# Recognizing an acidic surface on a DUF695 protein

The site considered here, on a DUF695 domain-containing protein from Actinoplanes, poses a problem of mixed chemistry. Its strands carry a cluster of carboxylates, which are costly to strip of water, while a neighbouring loop and helix present nonpolar groups beside an arginine. A binder that spans the site must accommodate both surfaces on one small fold.

Target sequence: MTEQAVQIGLDLDGEGLPTSEQVAAVRRLERSIEAAIAADDTGELDGDEFGGGQVTLYLYGPDADRLLASVEQLVKDFPAADRWAELRYGDLDDPSALERRIQL

Starting minibinder, 92 residues: FSKELIEKYPDAIKAIAFEIDLKNLLKTLKEVLEDERYKNMSIEELADFVVGMRPPSELAKADPIIGRLFRQVFKENEERYKEILKEEIKKQ

The predicted pose of the binder on its target:
Amino acid sequence: MTEQAVQIGLDLDGEGLPTSEQVAAVRRLERSIEAAIAADDTGELDGDEFGGGQVTLYLYGPDADRLLASVEQLVKDFPAADRWAELRYGDLDDPSALERRIQL
Amino acid sequence: FSKELIEKYPDAIKAIAFEIDLKNLLKTLKEVLEDERYKNMSIEELADFVVGMRPPSELAKADPIIGRLFRQVFKENEERYKEILKEEIKKQ
Repeated sequence: MTEQAVQIGLDLDGEGLPTSEQVAAVRRLERSIEAAIAADDTGELDGDEFGGGQVTLYLYGPDADRLLASVEQLVKDFPAADRWAELRYGDLDDPSALERRIQL
Repeated sequence: FSKELIEKYPDAIKAIAFEIDLKNLLKTLKEVLEDERYKNMSIEELADFVVGMRPPSELAKADPIIGRLFRQVFKENEERYKEILKEEIKKQ
């Protein structure tokens, strides 16, 4: 079975280390995302990474478009300087998988 | 690490990921402890904050399959990391 991916990018408009408030806010967003993907059965939230004033959220599921749709409004509502999604329509080890970037 | 090696030696690969993640956490803790923005945080707050950032390793950034494994191992060990960081802070 092919597994697809959605990476959510959030620009926190900073340099280097985030504030404790920014980390807490991202954690709350993650809990909301987990609830949404469970309710719609669209995938899973694998985790996050903070760096360079940004955070990346890693999501996986069988259909990247449905997965993004299940969480899109939560991401759009999150206060950040910039928001985007990068979709991958194939397994992580498939060099031919199509990729798409969407501004949020 | 290949997908085959991860499947064949899961405990060994997880132990490597744990050690690499811990080294990254300790490096990030040092940076946080040197930054005046966080100087008034309690030991508990500092440990929670550093673990909450989940700083990526260079190895995890180079390979998305390895990155996924590392994030899974990190999630499994968050409380252990917090305890280790609290002990390290007390030594300062």

All structures and outcomes here are computed predictions, with no laboratory measurement behind them.

In the starting model, the binder's third helix lays Phe49 and Met53 on a patch formed by target residues 17 to 20, Val23 and Phe50. A loop then leads past target Asp48 and Glu49, and the fifth helix lies over the acidic strands. Each mutant is made from the running best and compared with it.

## 1. R71P

R71P in the binder, when compared with the starting design, produces far looser predicted binding. Arg71, in the fifth helix, forms salt bridges with target Asp46 and Glu49, rests against Gly47 and Tyr58, and hydrogen-bonds to Tyr60. Proline cannot make these polar contacts and may also distort the helix. The mutant has no reliably modelled binding position and is set aside.

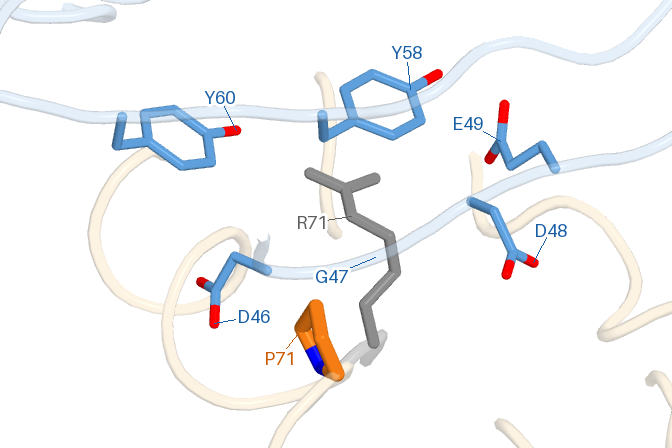
R71P, with the old side chain in gray, the new one in orange, and target residues including Asp46, Glu49 and Tyr60 in blue. Here and below, any dashes link polar atoms that lie close in one sampled model; only those that persist from model to model count as bonds in the text.

## 2. Q72E

The Q72E mutant's computed affinity for the target, compared with that of the running best, is about the same. Gln72, in the fifth helix, only grazes target Asp46, and glutamate puts a like charge beside it. Binder Lys75 meanwhile trades a hydrogen bond to the target's Leu45 backbone for a salt bridge with Asp46, and binder Val32 meets target Leu17. These shifts may offset the repulsion. The edit is not kept.

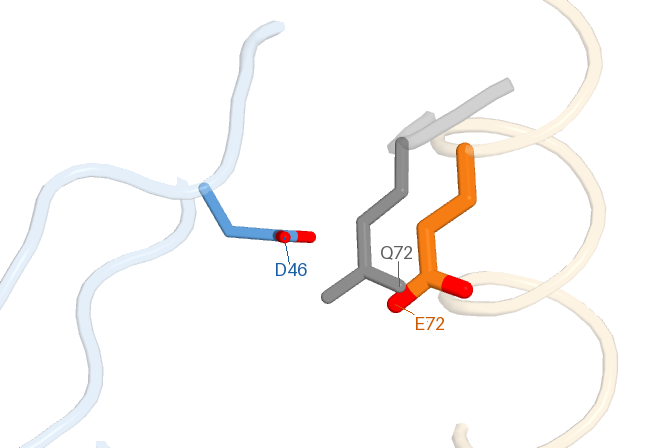
Q72E beside target Asp46.

## 3. G52D

In terms of predicted binding, G52D is an improvement over the running best. Position 52, in the third helix, hydrogen-bonds through its backbone to target Arg27 both before and after the edit. A carboxylate near that arginine is plausibly favorable, although this model shows no salt bridge between them. Elsewhere, binder Lys75 leaves the target's Leu45 backbone to pair with Asp46. G52D is carried forward.

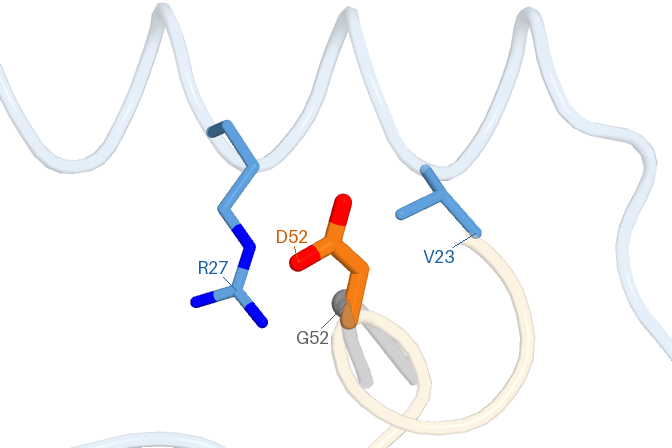
G52D with target Val23 and Arg27.

## 4. E34S

The modelled interface with the target after E34S is about as stable as before. Neither glutamate nor serine at this position in the second helix makes a lasting contact with the target, which probably explains the indifference. The running best keeps Glu34.

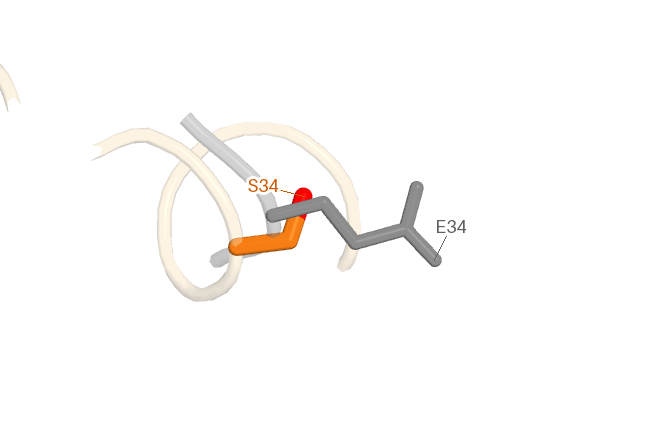
E34S, with no target residue near enough to be drawn.

## 5. R71I

Mutant R71I is predicted to be strongly affinity-lowering. Isoleucine is nonpolar and too short to reproduce the arginine's reach to target Asp46, Glu49 and Tyr60, and no dependable bound arrangement emerges. Since isoleucine fits a helix much better than proline does, the missing arginine contacts are the likelier common cause. Arg71 stays.

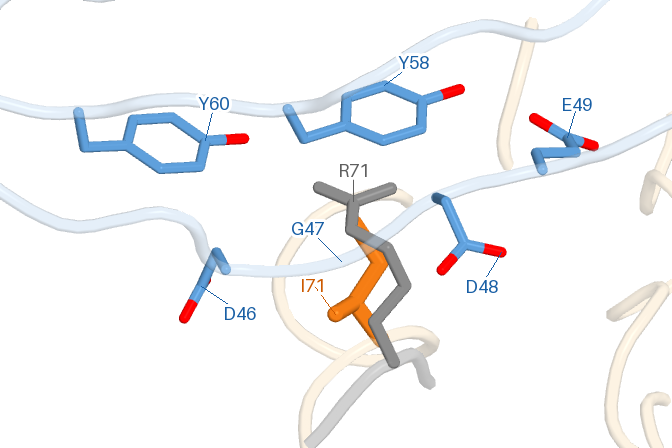
R71I facing target Asp46, Glu49, Tyr58 and Tyr60.

## 6. R71G

As a result of R71G, much of the computed affinity toward the target is lost. Glycine removes the side chain that bridges target Asp46 and Glu49, and the binder's placement becomes uncertain. It adds no bulk, so crowding alone is unlikely to explain the losses at this position. The edit is discarded.

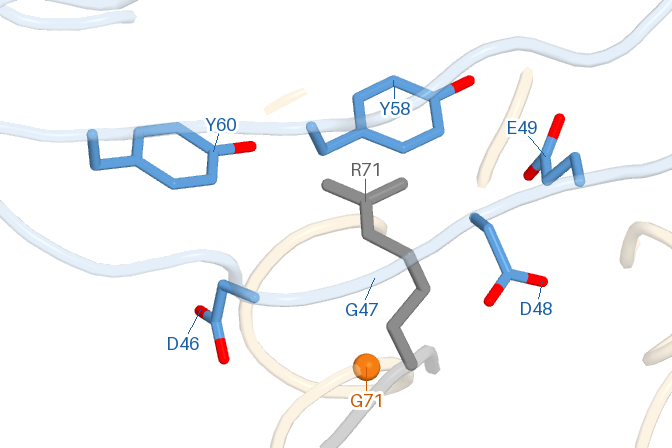
R71G opposite target residues 46 to 49, Tyr58 and Tyr60.

## 7. P55G

Compared with the running best, P55G produces tighter predicted binding. This loop residue only brushes target Phe50, whether as proline or as glycine. The gains appear nearby, where binder Asp52 now lies against target Val23 and Arg27 and forms a salt bridge with the latter, although binder Lys75 loses its bridge to target Asp46. Removing the proline ring may let the adjoining helix settle closer. P55G joins G52D in the running best.

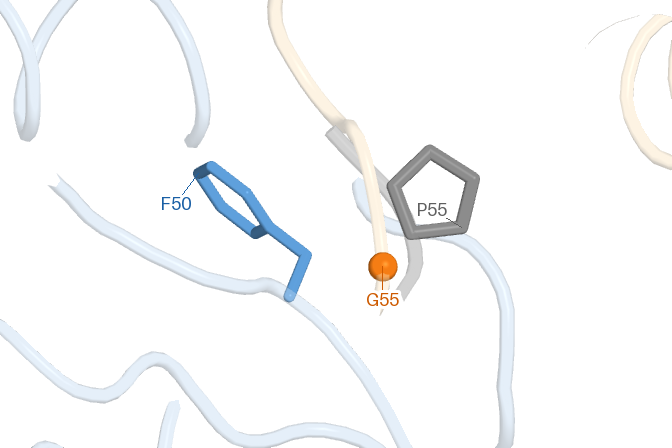
P55G next to target Phe50.

## 8. R71D

The R71D mutant's expected affinity is far lower than that of the running best. Where arginine pairs with target Asp46 and Glu49, aspartate would add another negative charge to the cluster. Repulsion probably compounds the loss of the salt bridges, though the complex is too uncertain to show new contacts. The edit is dropped.

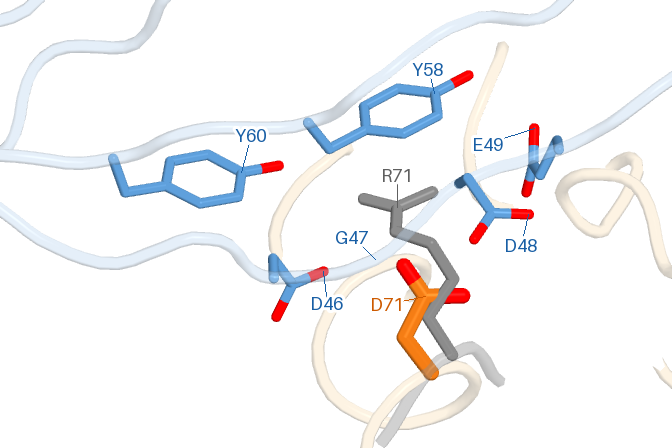
R71D laid onto the earlier design's pose, near target Asp46, Glu49 and Tyr60.

## 9. R71W

In terms of modelled binding, R71W is a large step backward from the running best. Tryptophan could in principle lie against target Tyr58 and donate a hydrogen bond, but it has no charge to offer Asp46 and Glu49. No trustworthy pose results, suggesting that size cannot substitute for the guanidinium group. Arg71 is retained.

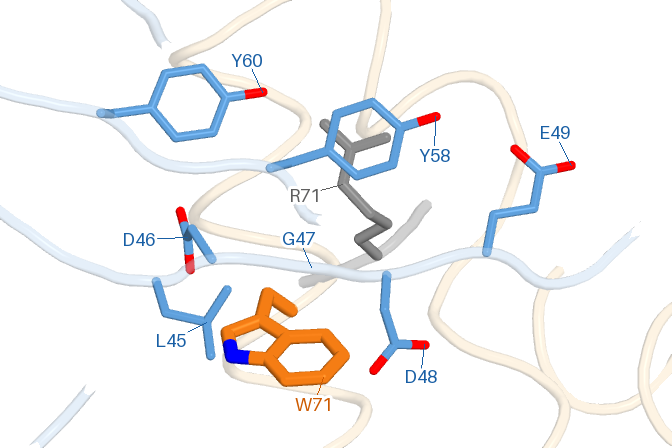
R71W among target Leu45, Asp46, Glu49, Tyr58 and Tyr60.

## 10. P64V

The interface after P64V is predicted to be far less stable. Pro64, early in the fifth helix, rests on target Leu92. Valine is similarly small and nonpolar, yet the mutant cannot be placed on the target with confidence. The ring's shape or its restraint on the backbone may therefore matter more than hydrophobicity. Pro64 stays.

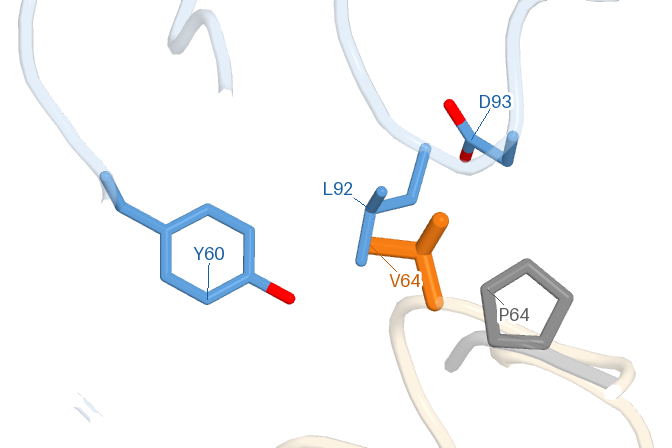
P64V superimposed on the earlier design's pose, with target Tyr60, Leu92 and Asp93.

## 11. D52F

Mutant D52F is computed to be affinity-lowering. Phenylalanine spreads across target Pro18, Val23, Val26, Arg27, Phe50 and Val55, but gives up the aspartate's salt bridge and backbone hydrogen bond to Arg27. Other contacts shift too: binder Met41 reaches target Ser20, binder Phe49 moves from target Thr19 and Ser20 toward Pro18, and binder Arg37 loses a hydrogen bond to the target's Leu17 backbone. The added nonpolar contact apparently does not repay the polar losses, and Asp52 is kept.

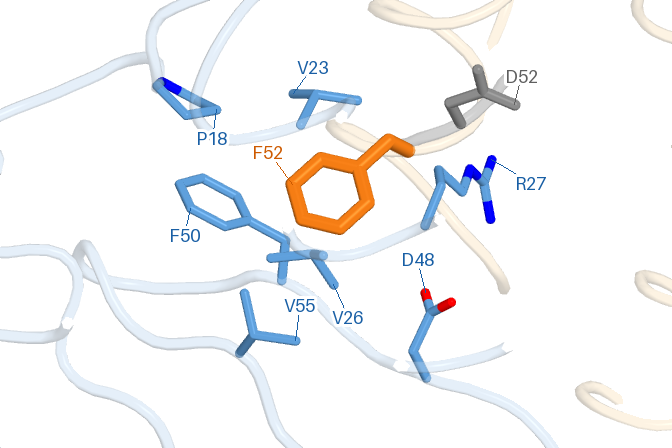
D52F with target Pro18, Val23, Val26, Arg27 and Phe50.

## 12. V51L

As a result of V51L, predicted affinity falls sharply. Val51, in the third helix, scarcely reaches target Arg27, and leucine makes no persistent target contact. Farther away, binder Arg37 and Tyr38 lose their contacts with target Leu17, and binder Lys75 replaces Arg68 as a partner of target Asp46. The direct contacts do not explain so large an effect, though the bigger side chain may disturb the binder's own packing. The edit is discarded.

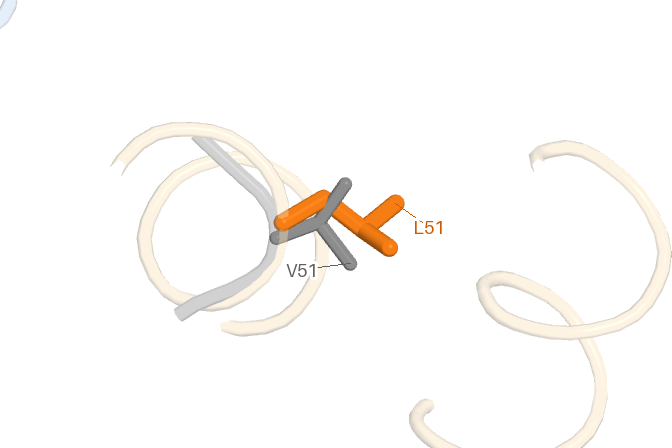
V51L, with no target residue within drawing distance.

## 13. R68D

R68D, set against the running best, produces much looser modelled binding. Arg68, one helical turn from Arg71, forms salt bridges with target Glu3, Glu44 and Asp46 and leans on Tyr60. Reversing its charge presumably turns attraction into repulsion, and the binder finds no well-defined position. Arg68 is retained.

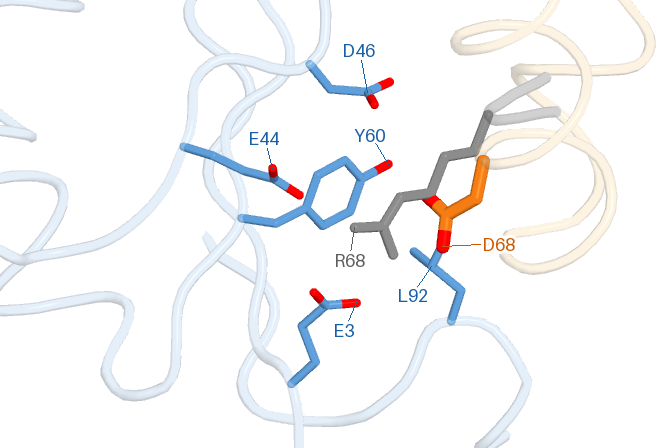
R68D overlaid on the earlier design's pose, near target Glu3, Glu44, Asp46 and Tyr60.

## 14. P56A

The P56A mutant's predicted affinity, compared with that of the running best, is higher. Alanine touches target Glu49 from the binder's loop, just as proline does. Binder Arg68 gains contact with target Leu92 but loses its bridge to Asp46, and binder Asp52 slips off target Val23. These exchanges give no clear explanation, although a less constrained loop may fit more easily. P56A is carried forward with G52D and P55G.

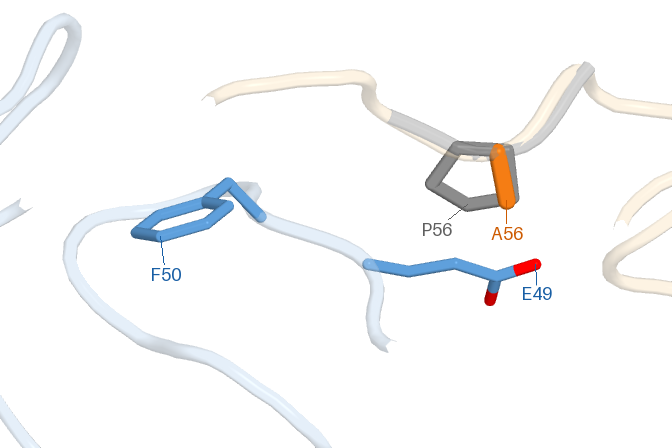
P56A beside target Glu49 and Phe50.

## 15. F49L

For computed binding, F49L is a gain over the running best. In the third helix, Phe49 covers target Thr19, Ser20 and Val23, whereas leucine keeps only Ser20 and Val23. Binder Asp52 returns to target Val23, and binder Lys75 again pairs with target Asp46. The smaller side chain may allow the rest of the interface to seat better. F49L enters the running best.

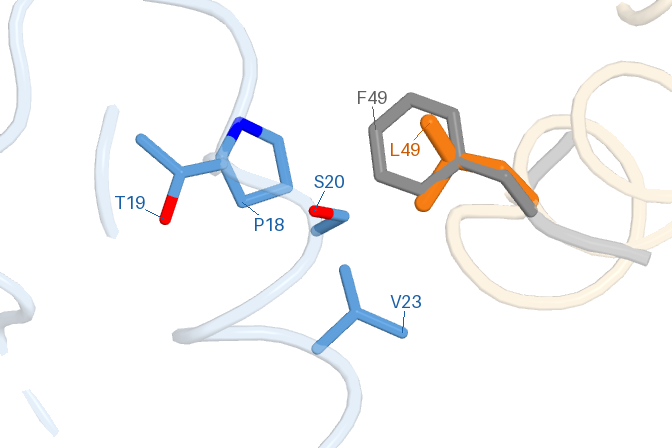
F49L against target Pro18, Thr19, Ser20 and Val23.

## 16. G55I

After G55I, the interface with the target is expected to be less stable. Isoleucine makes real contact with target Phe50, which glycine hardly reaches, but binder Met53 loses its own hold on that ring, and binder Arg71 lies less closely against target Glu49. Since glycine outperforms both proline and isoleucine here, the loop seems to benefit from a small, flexible residue. Gly55 stays.

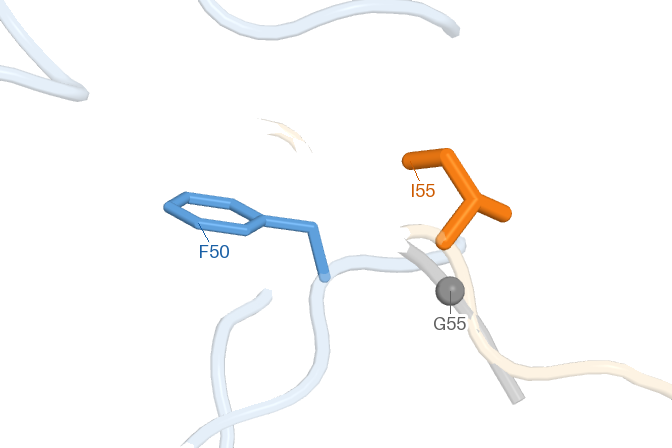
G55I next to target Phe50.

## 17. R54Y

Mutant R54Y is classed by the prediction as strongly affinity-lowering. In the running best, loop residue Arg54 forms a salt bridge with target Glu49 and a backbone-to-backbone hydrogen bond with Phe50. Tyrosine preserves the hydrogen bond and touches Glu49, but cannot balance its charge. With no other contacts changing, the lost ion pair is the likely cause. The edit is dropped.

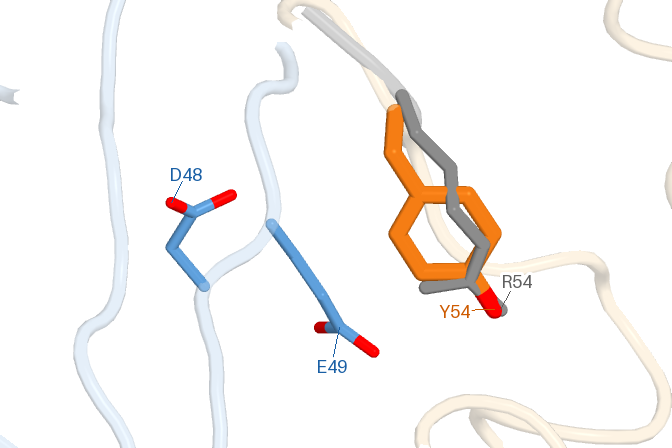
R54Y with target Asp48 and Glu49.

## 18. L59I

As a result of L59I, predicted affinity is neither appreciably gained nor lost. Position 59, in the fourth helix, has no regular target contact with either isomer, so the exchange probably leaves the interface undisturbed. The running best keeps Leu59.

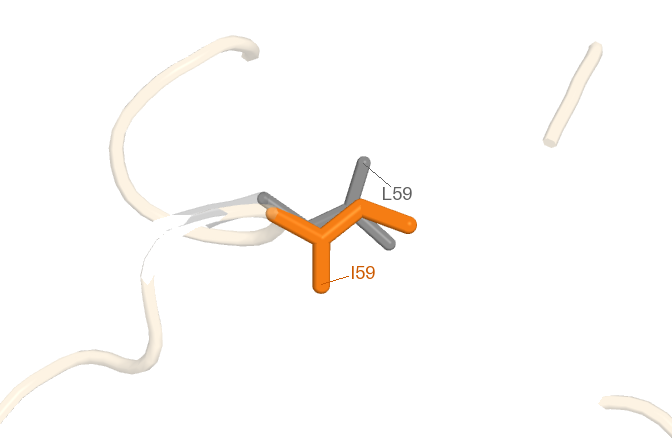
L59I, with no target residue close enough to appear.

## What the target asks of a binder

The best design overall is F49L+G52D+P55G+P56A. Its interface is modelled with confidence, and its predicted binding is far better than that of the starting design.

Final sequence: FSKELIEKYPDAIKAIAFEIDLKNLLKTLKEVLEDERYKNMSIEELADLVVDMRGASELAKADPIIGRLFRQVFKENEERYKEILKEEIKKQ

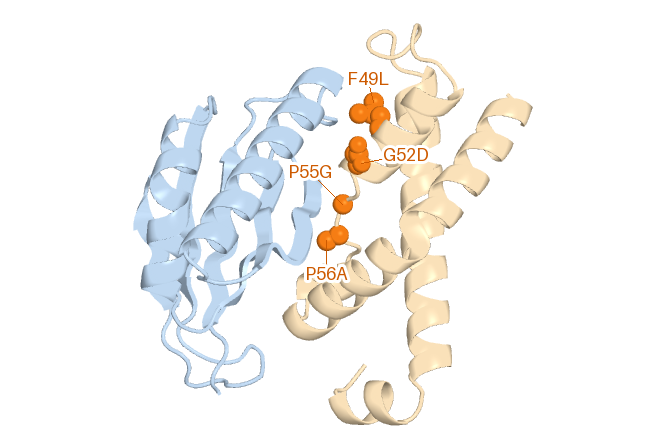
The whole final complex, with the target in pale blue, the binder in pale orange, and the side chains changed by F49L+G52D+P55G+P56A as orange spheres.

The predictions favor long, positively charged side chains over the acidic strands. Binder Arg71 engages target Asp46, Glu49 and Tyr60, binder Arg68 pairs with target Glu3 and Glu44, and binder Arg54 pairs with target Glu49. Every replacement tried at these positions carries a large predicted cost. Binder Lys75 and Lys3 add bridges to target Asp46 and Asp93, respectively, though neither is tested by an edit.

At the target's helix, the models favor leucine over phenylalanine at binder position 49, and an aspartate at binder position 52 to meet target Arg27. Binder Met53 and Ile65, also untested, supply nonpolar contact around target Phe50 and Leu92. The preference for proline depends on location: glycine and alanine do better at binder loop positions 55 and 56, while proline does far better than valine at 64.

The predictions argue against removing or reversing the arginine charges, placing bulky nonpolar groups at binder positions 52 and 55, and enlarging binder Val51 to leucine. On this target they favor matched charges and modestly sized side chains over extra nonpolar contact that displaces existing interactions.